# Fitting a nanobody to an AraC family regulator

The site on this AraC family transcriptional regulator from Bacillota poses a mixed chemical problem. Its helices and loops place aromatic and aliphatic side chains beside charges of both signs, so a binder has to cover greasy surface while satisfying nearby polar groups.

Target sequence: MSFYHILEYIDSHSSEPLEVQELARLCHMSYSHFAKLFRENYGRSCKEYIKYIRLNKAQDLLVNSDLDIDYIAQETGFYDSSHFIRQYKSWRGITPKQERKFIVS

Starting nanobody (VHH) sequence: QVQLVESGGGLVQAGGSLRLSCAASGITFSSYDMGWYRQAPGKERELVAGIRSSNGSTYYADSVKGRFTISRDNAKNTVYLQMNSLKPEDTAVYYCAAVSLSVIGTLYWGQGTQVTVSS

Co-folded model of the target and the binder:
Amino acid sequence: MSFYHILEYIDSHSSEPLEVQELARLCHMSYSHFAKLFRENYGRSCKEYIKYIRLNKAQDLLVNSDLDIDYIAQETGFYDSSHFIRQYKSWRGITPKQERKFIVS
Amino acid sequence: QVQLVESGGGLVQAGGSLRLSCAASGITFSSYDMGWYRQAPGKERELVAGIRSSNGSTYYADSVKGRFTISRDNAKNTVYLQMNSLKPEDTAVYYCAAVSLSVIGTLYWGQGTQVTVSS
């Protein structure tokens, strides 16, 4: 596939295992060429981009549903809830549980 | 260049009040979720209060509910923490934080302001 379609592919497959080596292969590129081109176009590594896509989808589910936190971690492609919670807090400064405790007055 | 500058800390007697301010520059303030955290000596930094940019919803830690109020003034690029009925347990360095709503969600911290509550 064309390199410029890789973001659509990542978005569609974000809940599944995504190896950067396989993404490079899908684009008919060496790992190093793919990694360089990805950083030049998007300002961060492909691995970081995948993480933030998963976190954004998880945030949407946290805010817009009553789904269990363990379920959200699984549905958005995190290995387990502890990893999800740690990554979410690193990204937002708050835990998924705290995110849900915000109240509109 | 993002800067968060806290002010309003100090020494106060138990039962007293303080108002913390955090002035933000180098960001589109209305697009950031804001929070106040605190860290006492020997303890981990904890979220005290938060306020969302999208709908103004708020969070409070159980230890401060009913005593502390977070607010924001987007025209002044400032977030406030009104702290009433202060207790010695509230003694800590208070930090302002800003979180971007972008995909990356960059987290920015202020330098902190000391609050000391004497008995």

Residues are numbered sequentially along each chain, not by an antibody scheme. All structures were modelled, and all effects on binding were predicted by scoring those models rather than measured.

In the starting model, the nanobody's CDR2 loop lay along target residues 98 to 104, while CDR3 reached target Arg44, Tyr52, Asn56, Trp91 and Arg92. Asp33 in CDR1 formed a salt bridge with target Arg92, and framework Tyr37 and Leu47 covered target Gly93, Ile94 and Gln98. Each mutant was made from the best design so far, called the parent, and compared with it.

## G105L

G105L was predicted to destabilize the complex severely. The parent's Gly105, in CDR3, only grazed target Trp91, and with leucine there the model found no reliable binding arrangement. A branched, greasy side chain may have suited this spot poorly, but no contacts were available to test that idea.

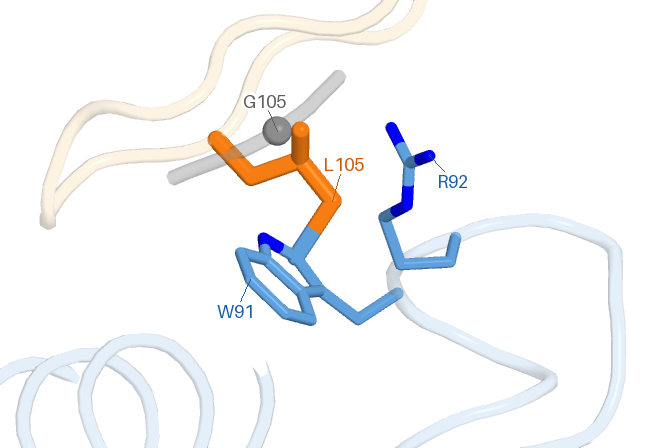
G105L near target Trp91 and Arg92, with the old residue in gray, the new side chain in orange and target residues in blue. Throughout, dashed lines are the polar contacts of just the one model drawn; a bond that most other predictions lack is treated as absent in the text.

## G50S+T58I

The G50S+T58I mutant was inferior by the score. In the parent's CDR2, Gly50 brushed target Phe102, and Thr58 made a backbone-to-backbone hydrogen bond with target Ile103. The mutant could not be placed with confidence, leaving it unclear which substitution mattered.

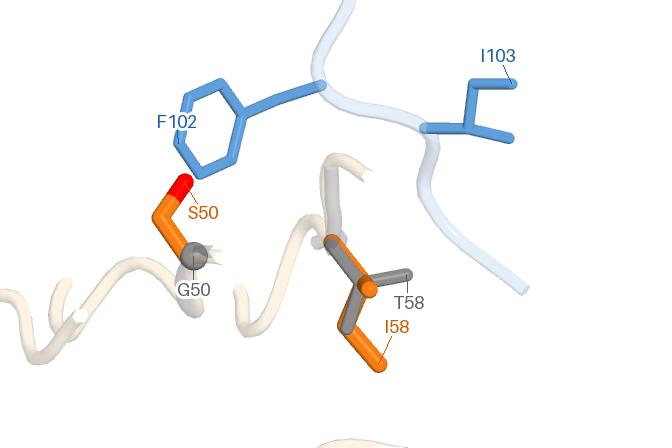
G50S+T58I laid onto the parent's pose, with target Phe102 and Ile103.

## S102L

S102L was predicted to weaken the complex. Ser102 in CDR3 had only marginal contact with target Trp91, and the leucine mutant had no dependable pose. So faint an original contact does little to explain the loss.

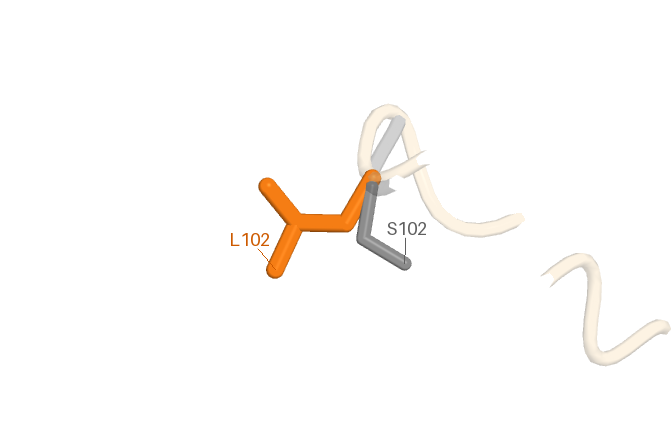
S102L, with no target residue close enough to be drawn.

## S57A+V99L

S57A+V99L was predicted to stabilize the complex, and it became the parent. In CDR2, Ala57 rested on target Phe102, Ile103 and Val104 as serine had, shedding a hydroxyl beside three nonpolar side chains. In CDR3, Leu99 lay against target Arg92 as valine had; arginine's long stem offers hydrophobic surface despite its charged tip.

Either substitution could have helped. The contacts alone do not explain the gain, since several were lost, including the nanobody's Ile104 packing against target Tyr52, and its Arg52 came close to the like charge of target Arg92.

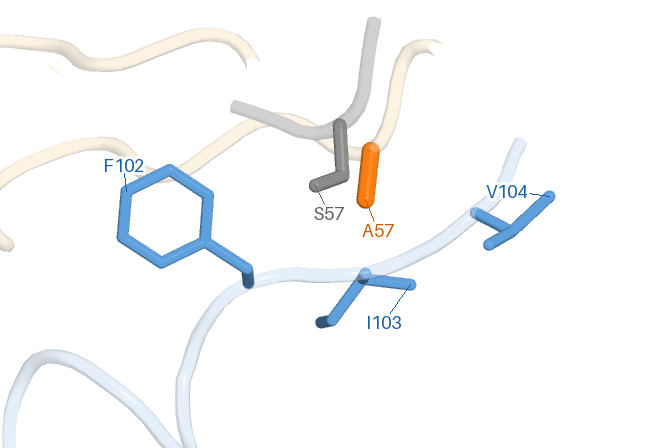
S57A beside target Phe102, Ile103 and Val104.

## L99N

By the score, L99N was inferior. Asn99 stayed against target Arg92 and added hydrogen bonds to the backbone of target Trp91 and Arg92, while the nanobody's Leu47 lost target Gln98. An amide must give up water to make such bonds, and here they apparently did not repay the loss of leucine.

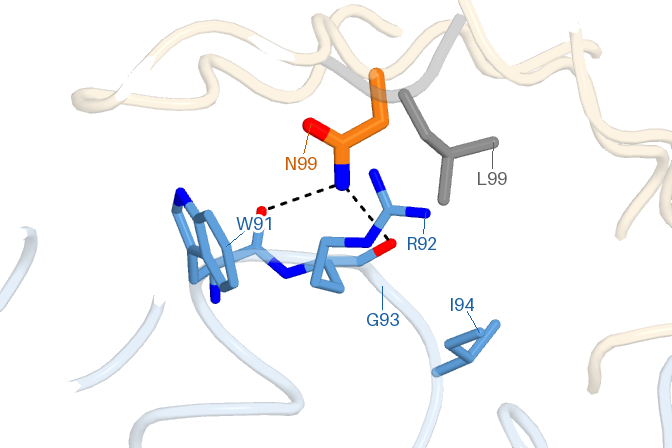
L99N among target Trp91, Arg92, Gly93 and Ile94.

## I51G+Y59T

A less stable complex was predicted for I51G+Y59T. In CDR2, position 51 only skimmed target Phe102 either way. The parent's Tyr59 spanned target Gln98, Lys101 and Phe102, whereas threonine lost Gln98 but hydrogen-bonded to the Lys101 backbone. Losing the broad ring may have been costly, or glycine may have loosened the nanobody's fold.

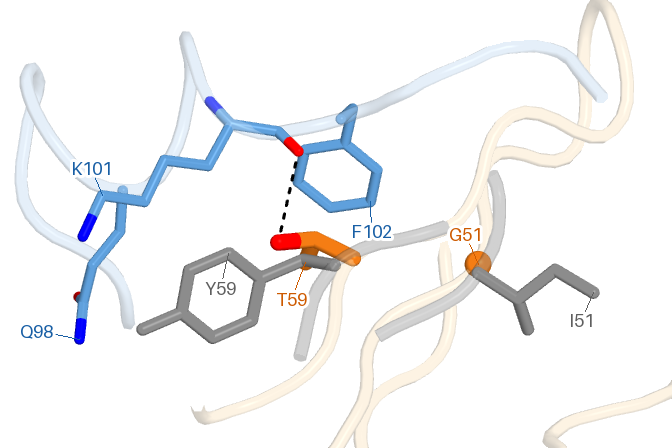
I51G+Y59T with target Gln98, Lys101 and Phe102.

## N55Y+V103K

N55Y+V103K was far inferior by the score. Position 55 in CDR2 stayed at the fringe of target Val104. The parent's Val103, in CDR3, nestled against target Tyr49, Tyr52 and Asn56, but lysine only grazed target Asn56 and Trp91. A charge on this largely aromatic patch is the likelier cause, though it was not tested alone.

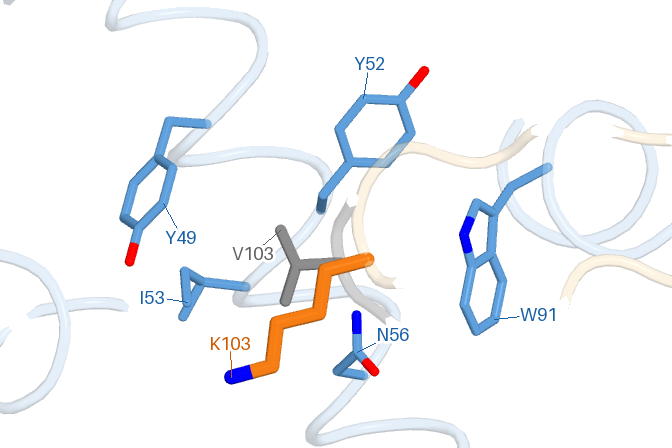
V103K near target Tyr49, Tyr52, Ile53, Asn56 and Trp91.

## V103F+L107F

The prediction for V103F+L107F was destabilization. In CDR3, Phe107 covered target Gly93 as leucine had. The nanobody's Phe103 kept target Tyr49 and reached Ile53, but gave up Tyr52 and Asn56. The patch may fit compact valine better than a rigid ring, although the substitution at 107 could share responsibility.

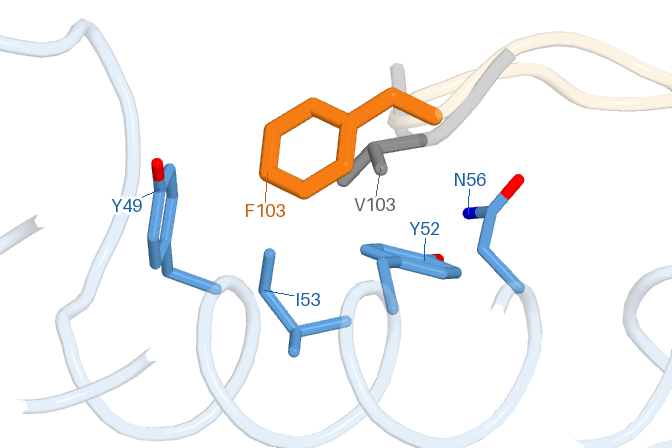
V103F beside target Tyr49, Tyr52, Ile53 and Asn56.

## L101M

L101M proved superior by the score and was carried forward. Leu101 in CDR3 had brushed target Asn56, Gln59, Trp91 and Arg92; methionine brushed only Asn56 and Arg92. Elsewhere, the nanobody's Tyr37 regained packing on target Gly93, and its Val103 reached target Ile53. The benefit may have been indirect, with a flexible, unbranched side chain letting its neighbours settle.

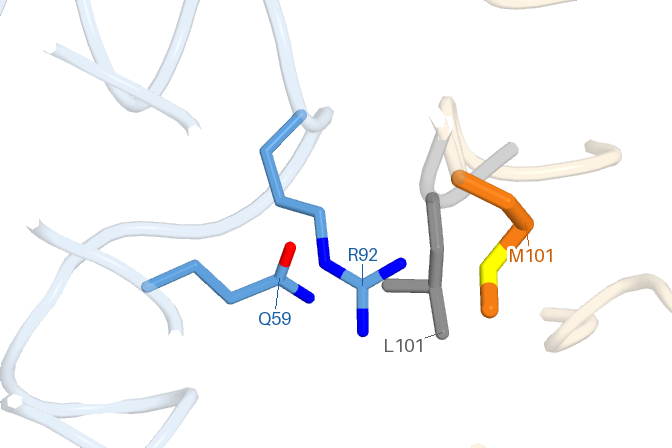
L101M near target Gln59 and Arg92.

## N55D

N55D was predicted to destabilize the complex. Aspartate lay more closely against target Val104 than asparagine had. However, the nanobody's Arg52 lost its salt bridge and backbone hydrogen bond with target Glu99, while also moving away from target Arg92. The new carboxylate may have drawn this nearby arginine from its partner.

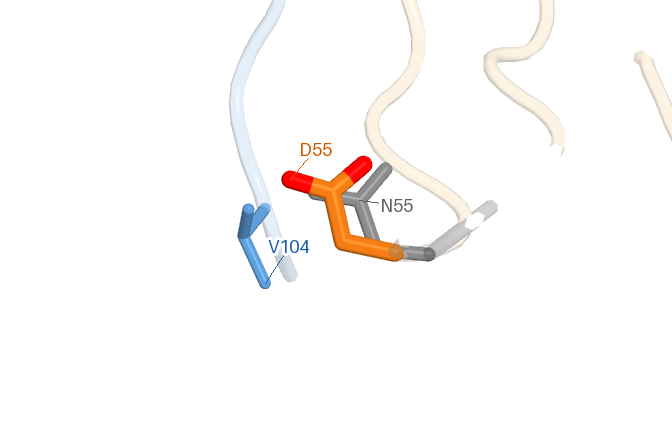
N55D beside target Val104.

## I51E+S102N

I51E+S102N left the predicted stability essentially unchanged, and the parent was kept. The nanobody's position 51 remained barely in contact with target Phe102. In this parent, Ser102 made a backbone hydrogen bond to target Trp91, whereas Asn102 only grazed target Asn56 and Trp91. That bond seemed dispensable, unless the two substitutions offset each other.

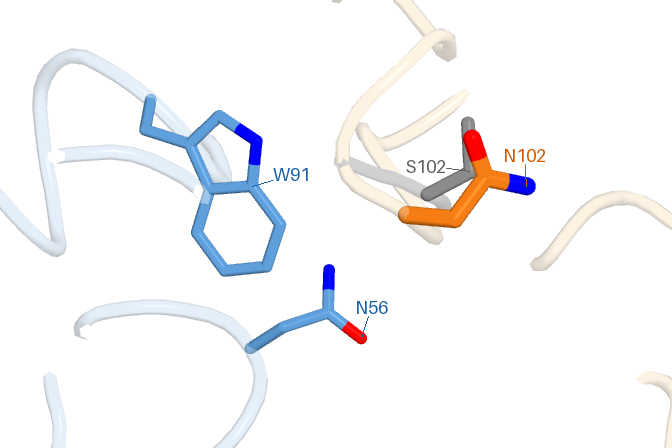
S102N near target Asn56 and Trp91.

## Y59F+L99V

Y59F+L99V came out inferior by the score. The nanobody's Phe59 kept all three of tyrosine's partners. Its Leu99 by now bridged target Arg92 and Ile94, but the shorter valine reached only Arg92, and neighbouring Ser100 lost its hydrogen bonds with target Trp91 and Arg92. This suggests that leucine's reach helped seat CDR3, though the missing tyrosine hydroxyl may also have mattered.

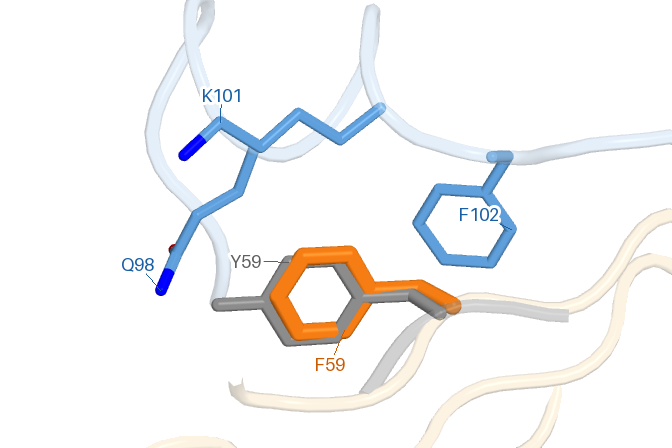
Y59F against target Gln98, Lys101 and Phe102.

## R52F+L99D

For R52F+L99D, a large destabilization was predicted. The parent's Arg52 paired with target Glu99 and lay on target Phe102, while its Leu99 covered target Arg92 and Ile94. No trustworthy pose emerged for the mutant. Removing a salt bridge and putting a charge on a nonpolar contact could each have contributed.

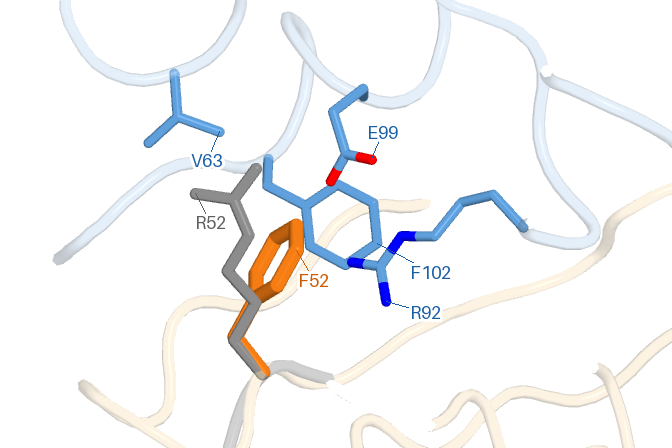
R52F laid onto the parent's pose, with target Val63, Arg92, Glu99 and Phe102.

## L99Y+M101R

The score placed L99Y+M101R below the parent. The nanobody's Tyr99 lay on target Trp91 and Arg92 but no longer on Ile94. Its Arg101, unlike the lightly engaged methionine, leaned on target Gln59 and formed a salt bridge with target Asp60. Exposed salt bridges often contribute little, and this one may not have offset the lost contacts with Ile94 and between framework Leu47 and target Gln98.

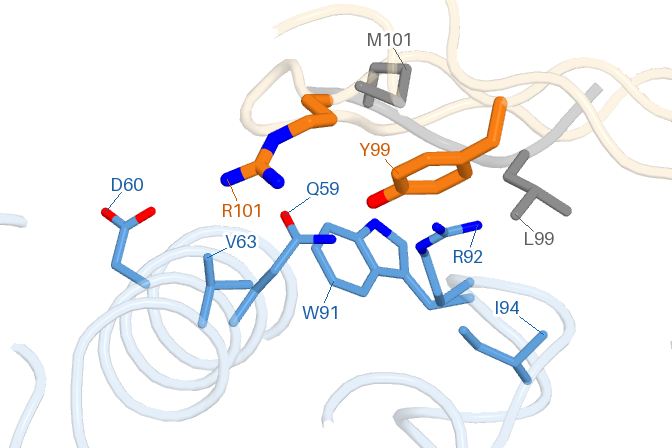
L99Y+M101R with target Gln59, Asp60, Trp91, Arg92 and Ile94.

## T106W

T106W was expected to give a less stable complex. Thr106 in CDR3 had no consistent target contact, whereas tryptophan lay against target Arg44. The nanobody's Asn55 and Leu107 also gained packing, so the contacts do not account for the decline.

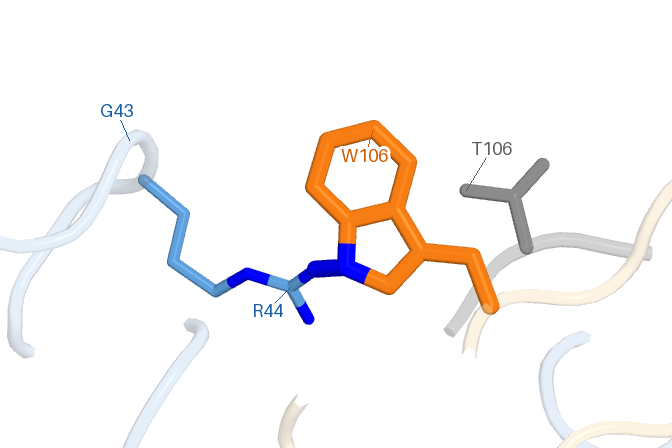
T106W beside target Gly43 and Arg44.

## G105D

G105D was predicted to stabilize the complex and became the new parent. The nanobody's Gly105 had skimmed target Arg44 and Trp91, and aspartate skimmed only Trp91. A backbone hydrogen bond to Arg44 passed from the nanobody's Ile104 to its Val103. No salt bridge appeared, but a slight loop shift or longer-range attraction to Arg44 might explain the gain. Given leucine's result in an earlier parent, the kind of side chain seemed to matter more than simply having one.

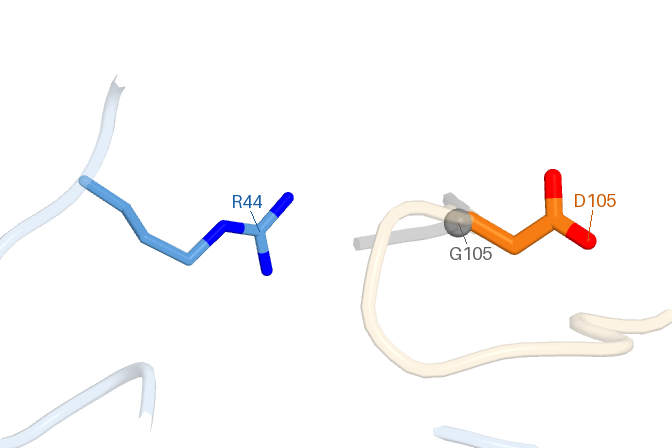
G105D near target Arg44.

## L99E+S100R

L99E+S100R was predicted to destabilize the complex greatly. In the parent's CDR3, Leu99 covered target Arg92 and Ile94, while Ser100 lay against target Trp91 and hydrogen-bonded with both Trp91 and Arg92. The mutant gave no convincing pose. Two long, charged side chains probably fitted this close contact badly, but their effects cannot be separated.

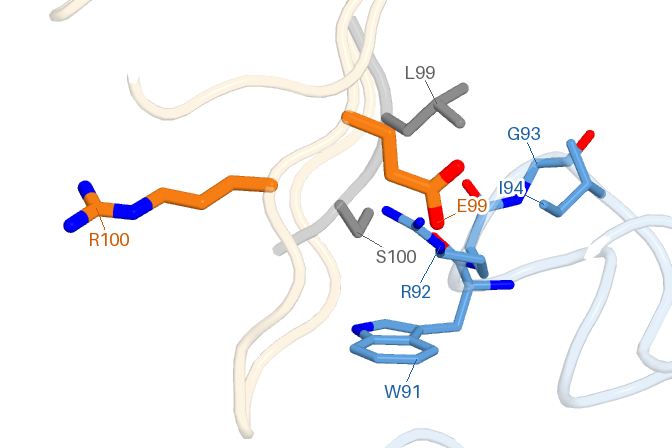
L99E+S100R laid onto the parent's pose, with target Trp91, Arg92, Gly93 and Ile94.

## The resulting design

The best design carried S57A+V99L+L101M+G105D. It was far superior to the start by the score, although its predicted interface was only moderately confident.

Final sequence: QVQLVESGGGLVQAGGSLRLSCAASGITFSSYDMGWYRQAPGKERELVAGIRSSNGATYYADSVKGRFTISRDNAKNTVYLQMNSLKPEDTAVYYCAALSMSVIDTLYWGQGTQVTVSS

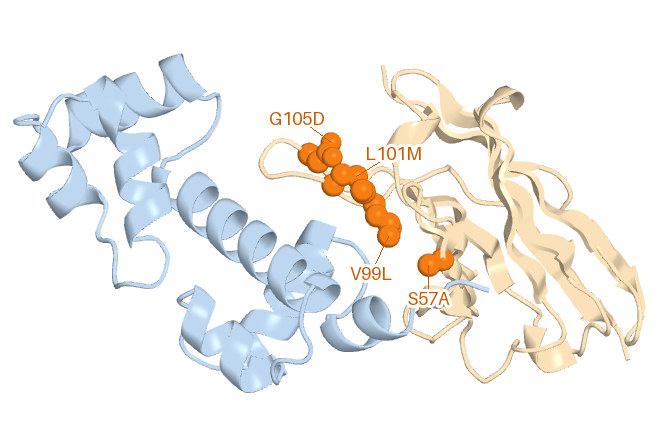
The whole final complex, with the target in pale blue, the nanobody in pale orange and the changed side chains as orange spheres.

## What this target wants from a binder

The predictions favor a hydrophobic, closely fitted CDR3, with leucine at 99 across target Arg92 and Ile94, a small hydrogen-bonding serine at 100 against target Trp91, and compact valine at 103 on the patch around target Tyr49 and Tyr52. At the loop's margins, they favor methionine at 101 and aspartate at 105.

In CDR2, the favored design had Arg52 paired with target Glu99, a small residue at 57, Thr58 bonded to the target backbone, and an aromatic ring at 59 across target Gln98, Lys101 and Phe102. Much of this evidence, like that for 100 and 103, came from paired substitutions. The nanobody's Asp33, Tyr37 and Leu47 completed the modelled interface but were never varied.

The predictions argue against polar or charged replacements at nanobody position 99, lysine at 103, an acid at 55, and bulky hydrophobic residues at 102, 105 or 106. A new hydrogen bond or salt bridge did not pay in these models when existing packing was lost with it.